# Editing a nanobody against BTB and MATH domain-containing protein 42

Our target was BTB and MATH domain-containing protein 42 from Ditylenchus destructor.

The target sequence: MLEYMYSGVVKNEVMEELAPNLLPLADKYIVISLKEMCEIFLASKLTTANVLEAAMFADRYSAAKLKKACINRFAIDGRAILQSREWEDLKIKDKDFANELLELMINDQPNFGDM

The starting nanobody, numbered sequentially rather than by an antibody scheme: QVKLEESGGGLVQAGGSLRLSCAASGRTDIINMMGWFRQTPGKERELVAAIIFIGSITHYADSVKGRFTISRDNAKSTVYLQMNSLKPEDTAVYYCAALDMAKSKLYWGPGTQVTVSS

The two are predicted to dock like this:
């Protein structure tokens, strides 16, 4: 044991034992960072034209920060989005998700004075 | 399951170039993002470059910006890392990684050695 510490070099055997314990924690941090990077970038590119596709992506991949950004965009552009061809297509393709978006938009709408 | 396989590593002189490839197989439809990490002994893996599949959005570590380019062949589920102007400090094992965001699961390749001699 102490032979490794005296040499100032961590022996491969010690690194092998530590590496299995460190890898699951390292993976957790990497996943969090990559997912956040993806969500931040996609949220920064939201438009009236793409917000429905982004919301479907966020729901499918459990991207909660992106989903919240999409709901906030609905609060800004809601009338235009609800009148769009993309909205009519979503209602046909996935009625339950369309209803969920409507409920979230109403419950989180800033115009009702709730933060 | 997702399986990743890297290729293209090797020995190159400083100032030279290498192109790494990572082929994904299996359930590739669940992957949202791929990238390259590198690791030297005794240190943590560091992100080198990543590509987000939707929108083909790329990200680079500051140490490789302008020298490395990540790209994707959509038809073949393959990502590439073009490494130009290589420096001895780029010497590392390079790992391909793929992310399933829905399950928060990260898949790793076995790694490929890149050695840049002075």
């Amino acid at each position: 044991m102490l032979e490794y510490m005296y040499s100032g070099v961590v022996k491969n055997e010690v690194m092998e034992e530590l590496a299995p314990n460190l890898l699951p924690l390292a993976d957790k941090y990497i996943v969090i960072s990559l997912k956040e990077m993806c969500e931040i970038f996609l949220a920064s590119k939201l438009t009236t034209a793409n917000v429905l596709e982004a919301a479907m992506f966020a729901d499918r991949y459990s991207a909660a920060k992106l989903k919240k950004a999409c709901i906030n965009r609905f609060a800004i552009d809601g009338r235009a989005i609800l009148q769009s061809r993309e909205w009519e297509d979503l209602k046909i393709k996935d009625k339950d998700f369309a209803n969920e978006l409507l409920e979230l938009m109403i419950n989180d709408q800033p115009n009702f004075g709730d933060m | 399951q997702v399986k990743l396989e890297e290729s293209g590593g090797g020995l190159v002189q400083a100032g030279g170039s290498l192109r790494l490839s990572c082929a994904a197989s299996g359930r590739t439809d669940i992957i949202n993002m791929m990238g390259w990490f590198r690791q030297t002994p005794g240190k943590e893996r560091e992100l080198v470059a990543a590509i987000i599949f939707i929108g083909s959005i790329t990200h680079y570590a500051d140490s490789v910006k302008g020298r490395f380019t990540i790209s994707r062949d959509n038809a073949k589920s393959t990502v590439y890392l073009q490494m130009n102007s290589l420096k001895p400090e780029d010497t590392a094992v390079y790992y391909c990684a793929a992310l399933d965001m829905a399950k928060s699961k990260l898949y790793w390749g076995p790694g490929t050695q890149v050695t840049v001699s002075s």

Every interface here was generated by a model, and every effect on binding was predicted by scoring it, with nothing measured.

## Isoleucine 30 to serine and isoleucine 54 to leucine

The first variant changed isoleucine 30 to serine in CDR1 and isoleucine 54 to leucine in CDR2, and it scored far above the starting design. Ile54 had rested on the target's Leu42 and Phe57, and leucine kept both while adding Glu53. Where the binder's Ile30 had found no lasting partner, serine grazed target Arg60 and Tyr61, and neighbouring Asp29 gained a backbone hydrogen bond to Arg60.

Perhaps the smaller residue let CDR1 settle closer, but the credit could not be divided. Both edits were carried forward into the reference, our best design so far.

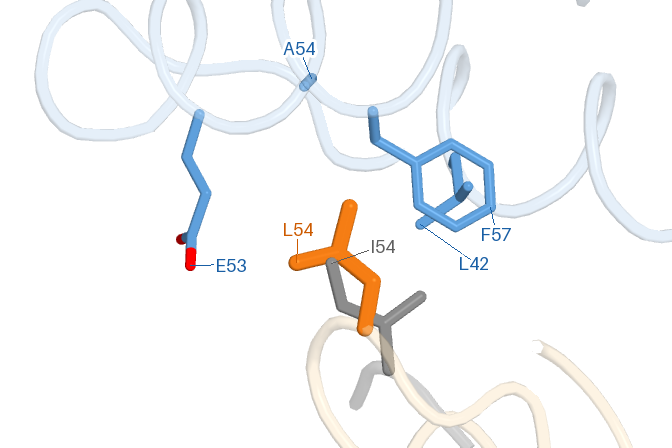
Isoleucine 54 to leucine, with the old side chain gray, the new one orange, and target Leu42, Glu53, Ala54 and Phe57 blue. Throughout, dashed lines are the polar contacts of just the one model drawn; only those that persist from model to model count as bonds in the text.

## Leucine 106 to asparagine

In CDR3, changing leucine 106 to asparagine decreased predicted affinity. Leucine had covered the target's Ile30 and Val31, whereas asparagine met Leu34 in a shifted pose. Some contacts formed elsewhere, but others disappeared, including the hydrogen bond from binder Asp29. A polar amide probably suited this greasy patch poorly.

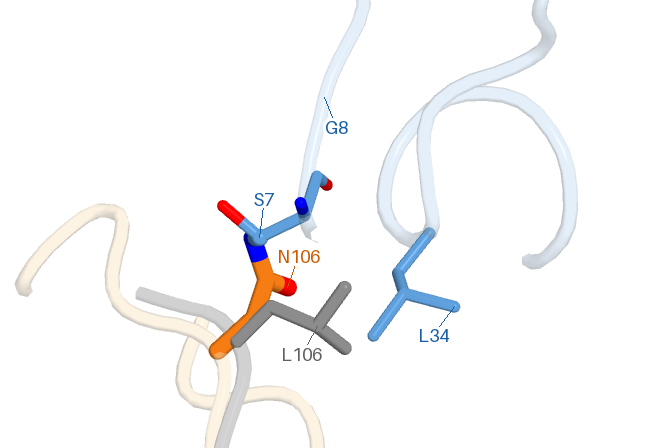
Leucine 106 to asparagine, with the old binder overlaid on the new pose near target Ser7, Gly8 and Leu34.

## Lysine 103 to glycine

Next came lysine 103 to glycine, which scored far below the reference. This CDR3 lysine had no stable contact with the target, yet without it the binder could not be placed reliably. Contacts did not explain this, though glycine may have loosened the loop.

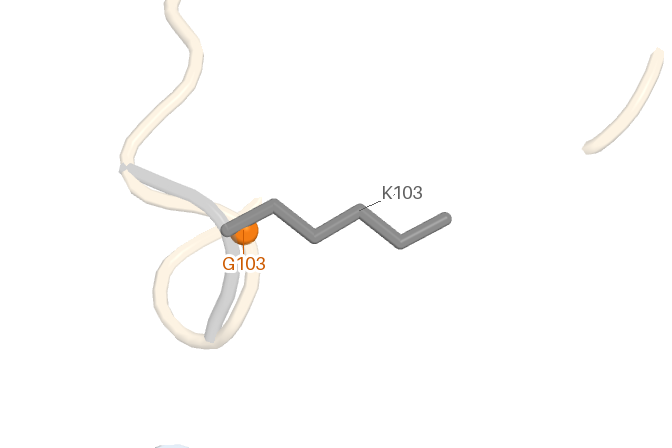
Lysine 103 to glycine, overlaid on the earlier pose, with no target residue near enough to draw.

## Methionine 33 to alanine

Predicted affinity decreased sharply on changing methionine 33 to alanine. The CDR1 methionine had lain against target Leu34 and Met37, and the variant had no convincing binding pose. Alanine was presumably too short to reach that hydrophobic surface.

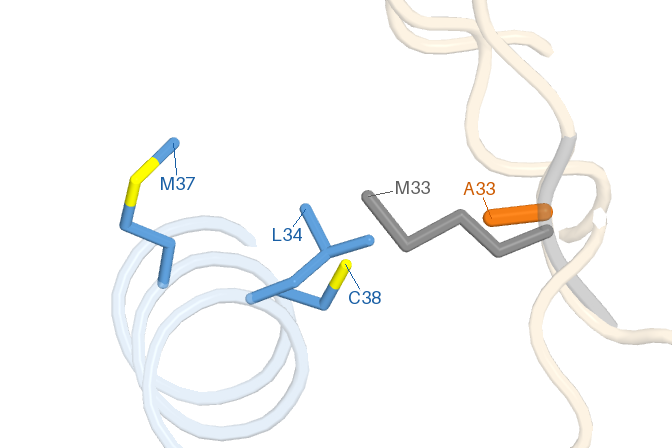
Methionine 33 to alanine beside target Leu34, Met37 and Cys38.

## Serine 56 to glycine

Changing serine 56 to glycine left predicted affinity about the same. Neither residue made a persistent contact from this CDR2 position, so there was apparently little to gain or lose. The reference kept its serine.

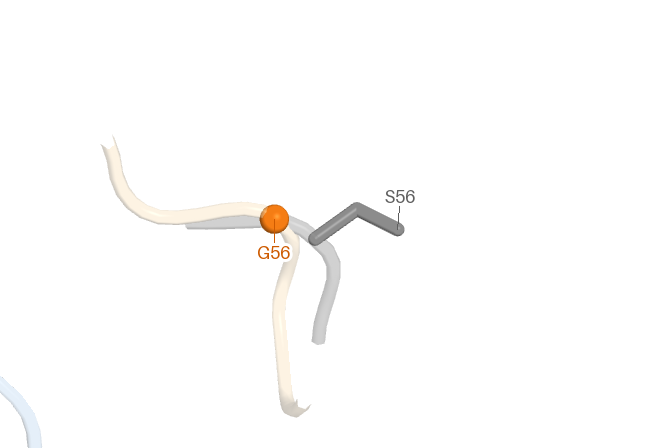
Serine 56 to glycine, with no target residue close enough to show.

## Aspartate 29 to asparagine and serine 104 to tyrosine

A variant pairing aspartate 29 to asparagine with serine 104 to tyrosine scored far below the reference. Position 29 kept its backbone hydrogen bond to target Arg60. In CDR3, serine had only brushed target Val31, while tyrosine pressed against Val31 and Lys35, and the pose shifted. The bulky ring may have displaced the binder, or losing a negative charge near Arg60 may have mattered.

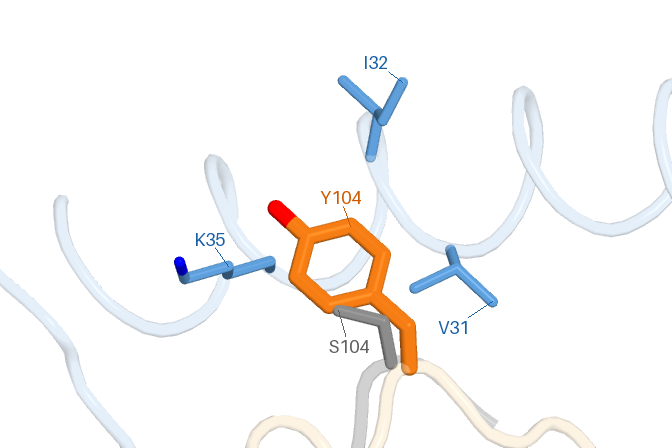
Serine 104 to tyrosine near target Val31, Ile32 and Lys35.

## Leucine 106 to valine

Shortening leucine 106 to valine brought a large decrease in predicted affinity. Valine retained target Val31 but exchanged Ile30 for Asp27, and binder Asp29 again lost its hydrogen bond. Being hydrophobic seemed insufficient here, so leucine's reach and shape probably counted too.

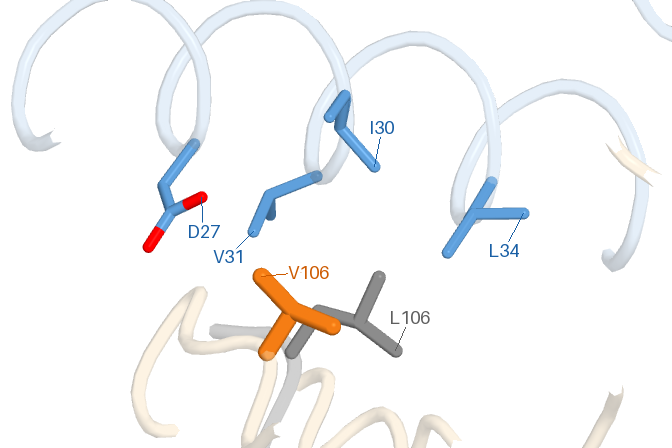
Leucine 106 to valine with target Asp27, Ile30, Val31 and Leu34.

## Serine 30 to isoleucine and isoleucine 52 to threonine

Returning serine 30 to isoleucine while changing isoleucine 52 to threonine gave a variant that scored far below the reference. In CDR2, Ile52 had nestled among target Cys38, Phe41 and Leu42, but threonine merely skimmed Phe41. Position 30 lost its light contacts, the pose moved, and the backbone bond to target Arg60 vanished. Lost hydrophobic packing was a plausible cause, although either edit could have contributed.

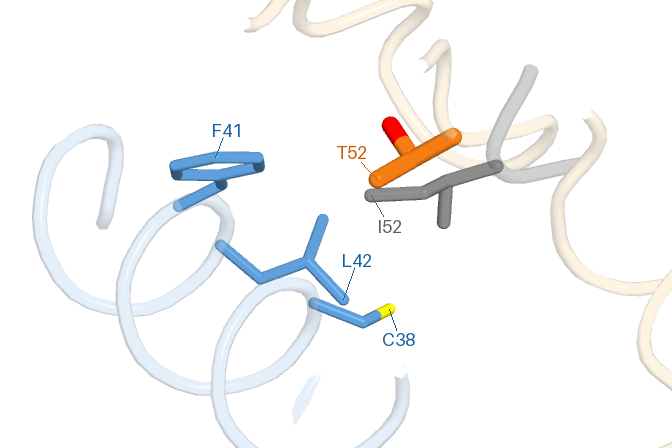
Isoleucine 52 to threonine facing target Cys38, Phe41 and Leu42.

## Aspartate 29 to lysine and isoleucine 57 to valine

Together, aspartate 29 to lysine and isoleucine 57 to valine decreased predicted affinity. Lysine replaced the backbone bond to target Arg60 with a glancing contact, bringing like charges together. Valine, in CDR2, held target Leu42 and Lys45 but no longer reached Phe41. Either loss might have accounted for the result.

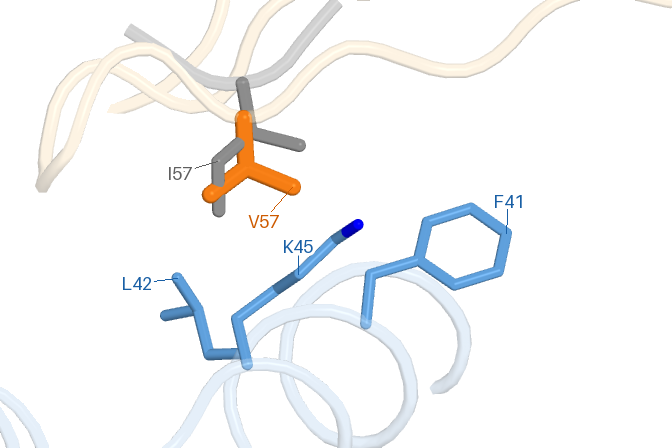
Isoleucine 57 to valine alongside target Phe41, Leu42 and Lys45.

## Isoleucine 52 to asparagine

The single edit of isoleucine 52 to asparagine scored far below the reference. Packing against target Cys38, Phe41 and Leu42 gave way to an uncertain pose. As with threonine, the residue was more polar, and this isolated edit strengthened the inference that the site needed a hydrophobic side chain.

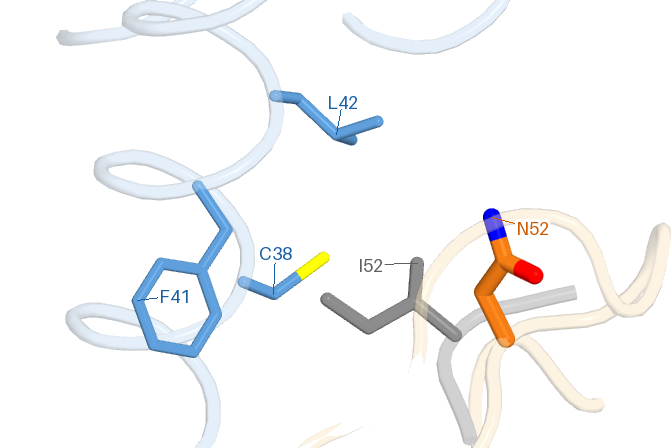
Isoleucine 52 to asparagine, superimposed on the earlier pose by target Cys38, Phe41 and Leu42.

## Isoleucine 31 to valine and alanine 102 to leucine

Predicted affinity decreased steeply when isoleucine 31 to valine accompanied alanine 102 to leucine. Both original residues had met target Tyr61, Ile31 faintly and Ala102 closely, and afterwards no dependable pose emerged. Leucine may have crowded the tyrosine, but it was never tested alone.

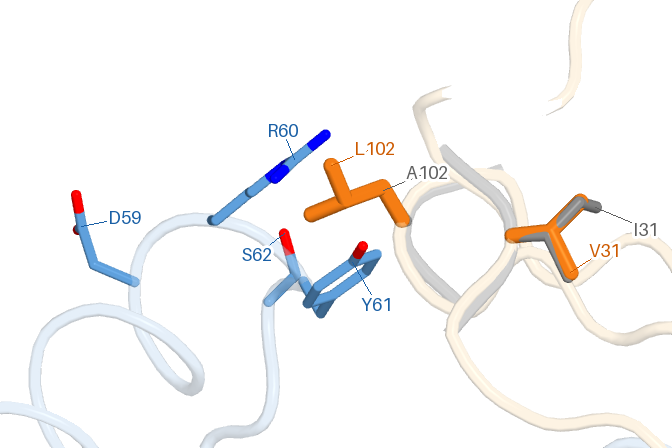
Alanine 102 to leucine and isoleucine 31 to valine, placed on the earlier pose near target Asp59, Arg60, Tyr61 and Ser62.

## Isoleucine 57 to proline and serine 104 to alanine

The combination of isoleucine 57 to proline and serine 104 to alanine scored far below the reference. The binder adopted a different pose, with position 57 leaving target Phe41, Leu42 and Lys45 for Ser44, and position 104 moving from target Val31 to Leu22. Proline restricts the backbone and could have distorted CDR2, though the alanine's share remained unknown.

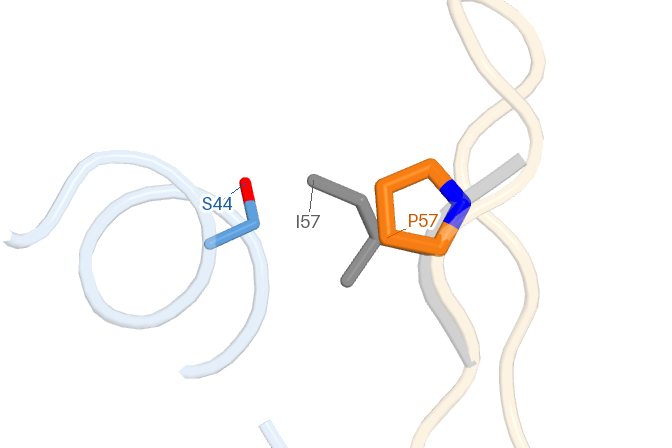
Isoleucine 57 to proline near target Ser44, with the old binder superimposed on the new pose.

## Glycine 55 to tryptophan

Changing glycine 55 to tryptophan increased predicted affinity. Glycine had offered no consistent contact, whereas tryptophan spread across target Leu42, Lys45, Asn50 and Ala54 and formed a hydrogen bond to Glu53. Its broad ring, which carries a hydrogen bond donor, probably suited this partly greasy, partly polar surface next to CDR2. This variant became the reference.

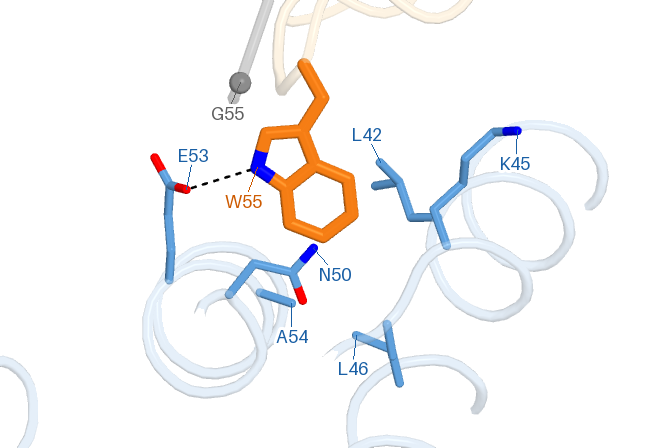
Glycine 55 to tryptophan among target Leu42, Lys45, Leu46, Asn50, Glu53 and Ala54.

## Leucine 99 to phenylalanine

Back in CDR3, leucine 99 to phenylalanine scored about level with the new reference. The ring kept leucine's contacts with target Val31 and Leu34 and added Lys35. There seemed to be room for it, but the extra contact brought no clear benefit, and leucine stayed.

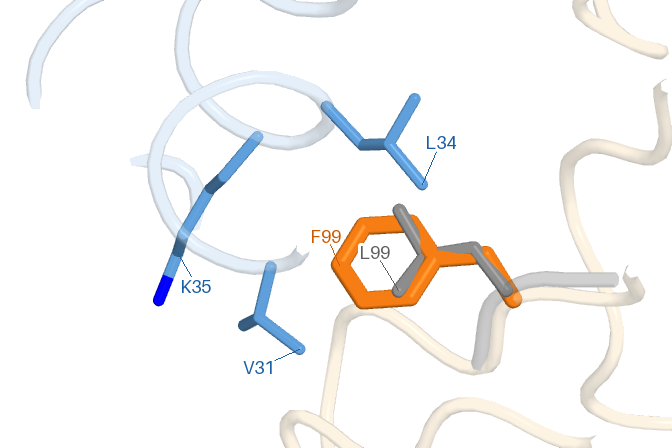
Leucine 99 to phenylalanine against target Val31, Leu34 and Lys35.

## Methionine 101 to glutamate and serine 104 to arginine

A large decrease in predicted affinity followed the edits of methionine 101 to glutamate and serine 104 to arginine. Met101 had sat among target Lys35, Cys38, Tyr61 and Ala63, and both its backbone and Ser104 had hydrogen-bonded to Lys35. The variant could not be positioned with confidence. Burying glutamate may have been costly, as may placing arginine beside a lysine.

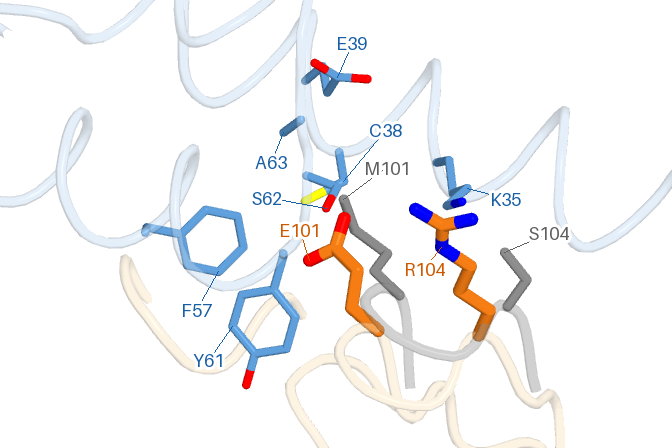
Methionine 101 to glutamate and serine 104 to arginine, overlaid on the earlier pose with target Lys35, Cys38, Glu39, Phe57, Tyr61, Ser62 and Ala63.

## Leucine 54 to phenylalanine and leucine 106 to isoleucine

The variant combining leucine 54 to phenylalanine and leucine 106 to isoleucine scored below the reference. Phenylalanine added target Ala54 to leucine's contacts, while isoleucine lost target Ile30. Elsewhere, binder Asp29 lost its bond to Arg60, and binder Asn32 and Ile52 came away from Phe57 and Leu42, respectively. The edits were not separated, but every replacement of Leu106 had given up target Ile30, suggesting that this contact mattered.

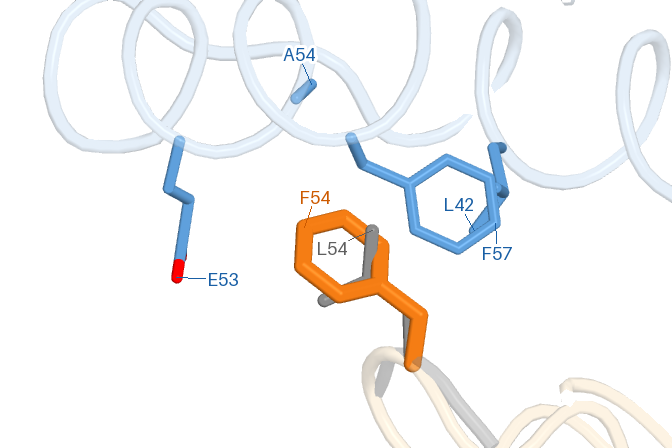
Leucine 54 to phenylalanine beside target Leu42, Glu53, Ala54 and Phe57.

## The final design and what the target wanted

The best design carried isoleucine 30 to serine, isoleucine 54 to leucine and glycine 55 to tryptophan. It scored far above the start and had a confidently predicted interface.

Its sequence: QVKLEESGGGLVQAGGSLRLSCAASGRTDSINMMGWFRQTPGKERELVAAIIFLWSITHYADSVKGRFTISRDNAKSTVYLQMNSLKPEDTAVYYCAALDMAKSKLYWGPGTQVTVSS

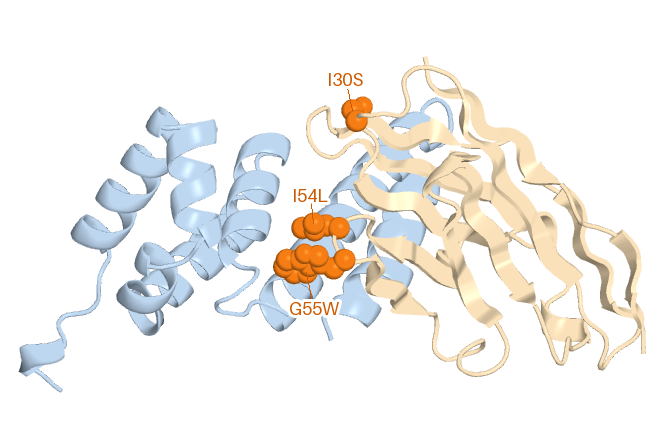
The final complex, with the target pale blue, the binder pale orange and the side chains that differ from the start as orange spheres.

The predictions favored broad hydrophobic cover of the target's helices. The binder's Met33, Leu99 and Leu106, with framework Phe37 and Trp108, covered the stretch from target Asp27 to Met37. Position 33 appeared to need length and position 106 leucine's shape, while position 99 tolerated an aromatic ring. Around target Phe41 and Leu42, the preferred binder residues were isoleucines at 52 and 57, leucine at 54 and a large tryptophan at 55.

Near target Lys35, Arg60 and Tyr61, the best design used an uncharged, flexible Met101, small residues at 30, 102 and 104, and backbone hydrogen bonds from Asp29 and Ser30. The predictions argued against polar residues at 52 or 106, trimming Met33, and glycine at 103. Less certainly, since these edits came in pairs, they also disfavored lysine at 29, proline at 57, charge at 101 and bulk at 102 or 104.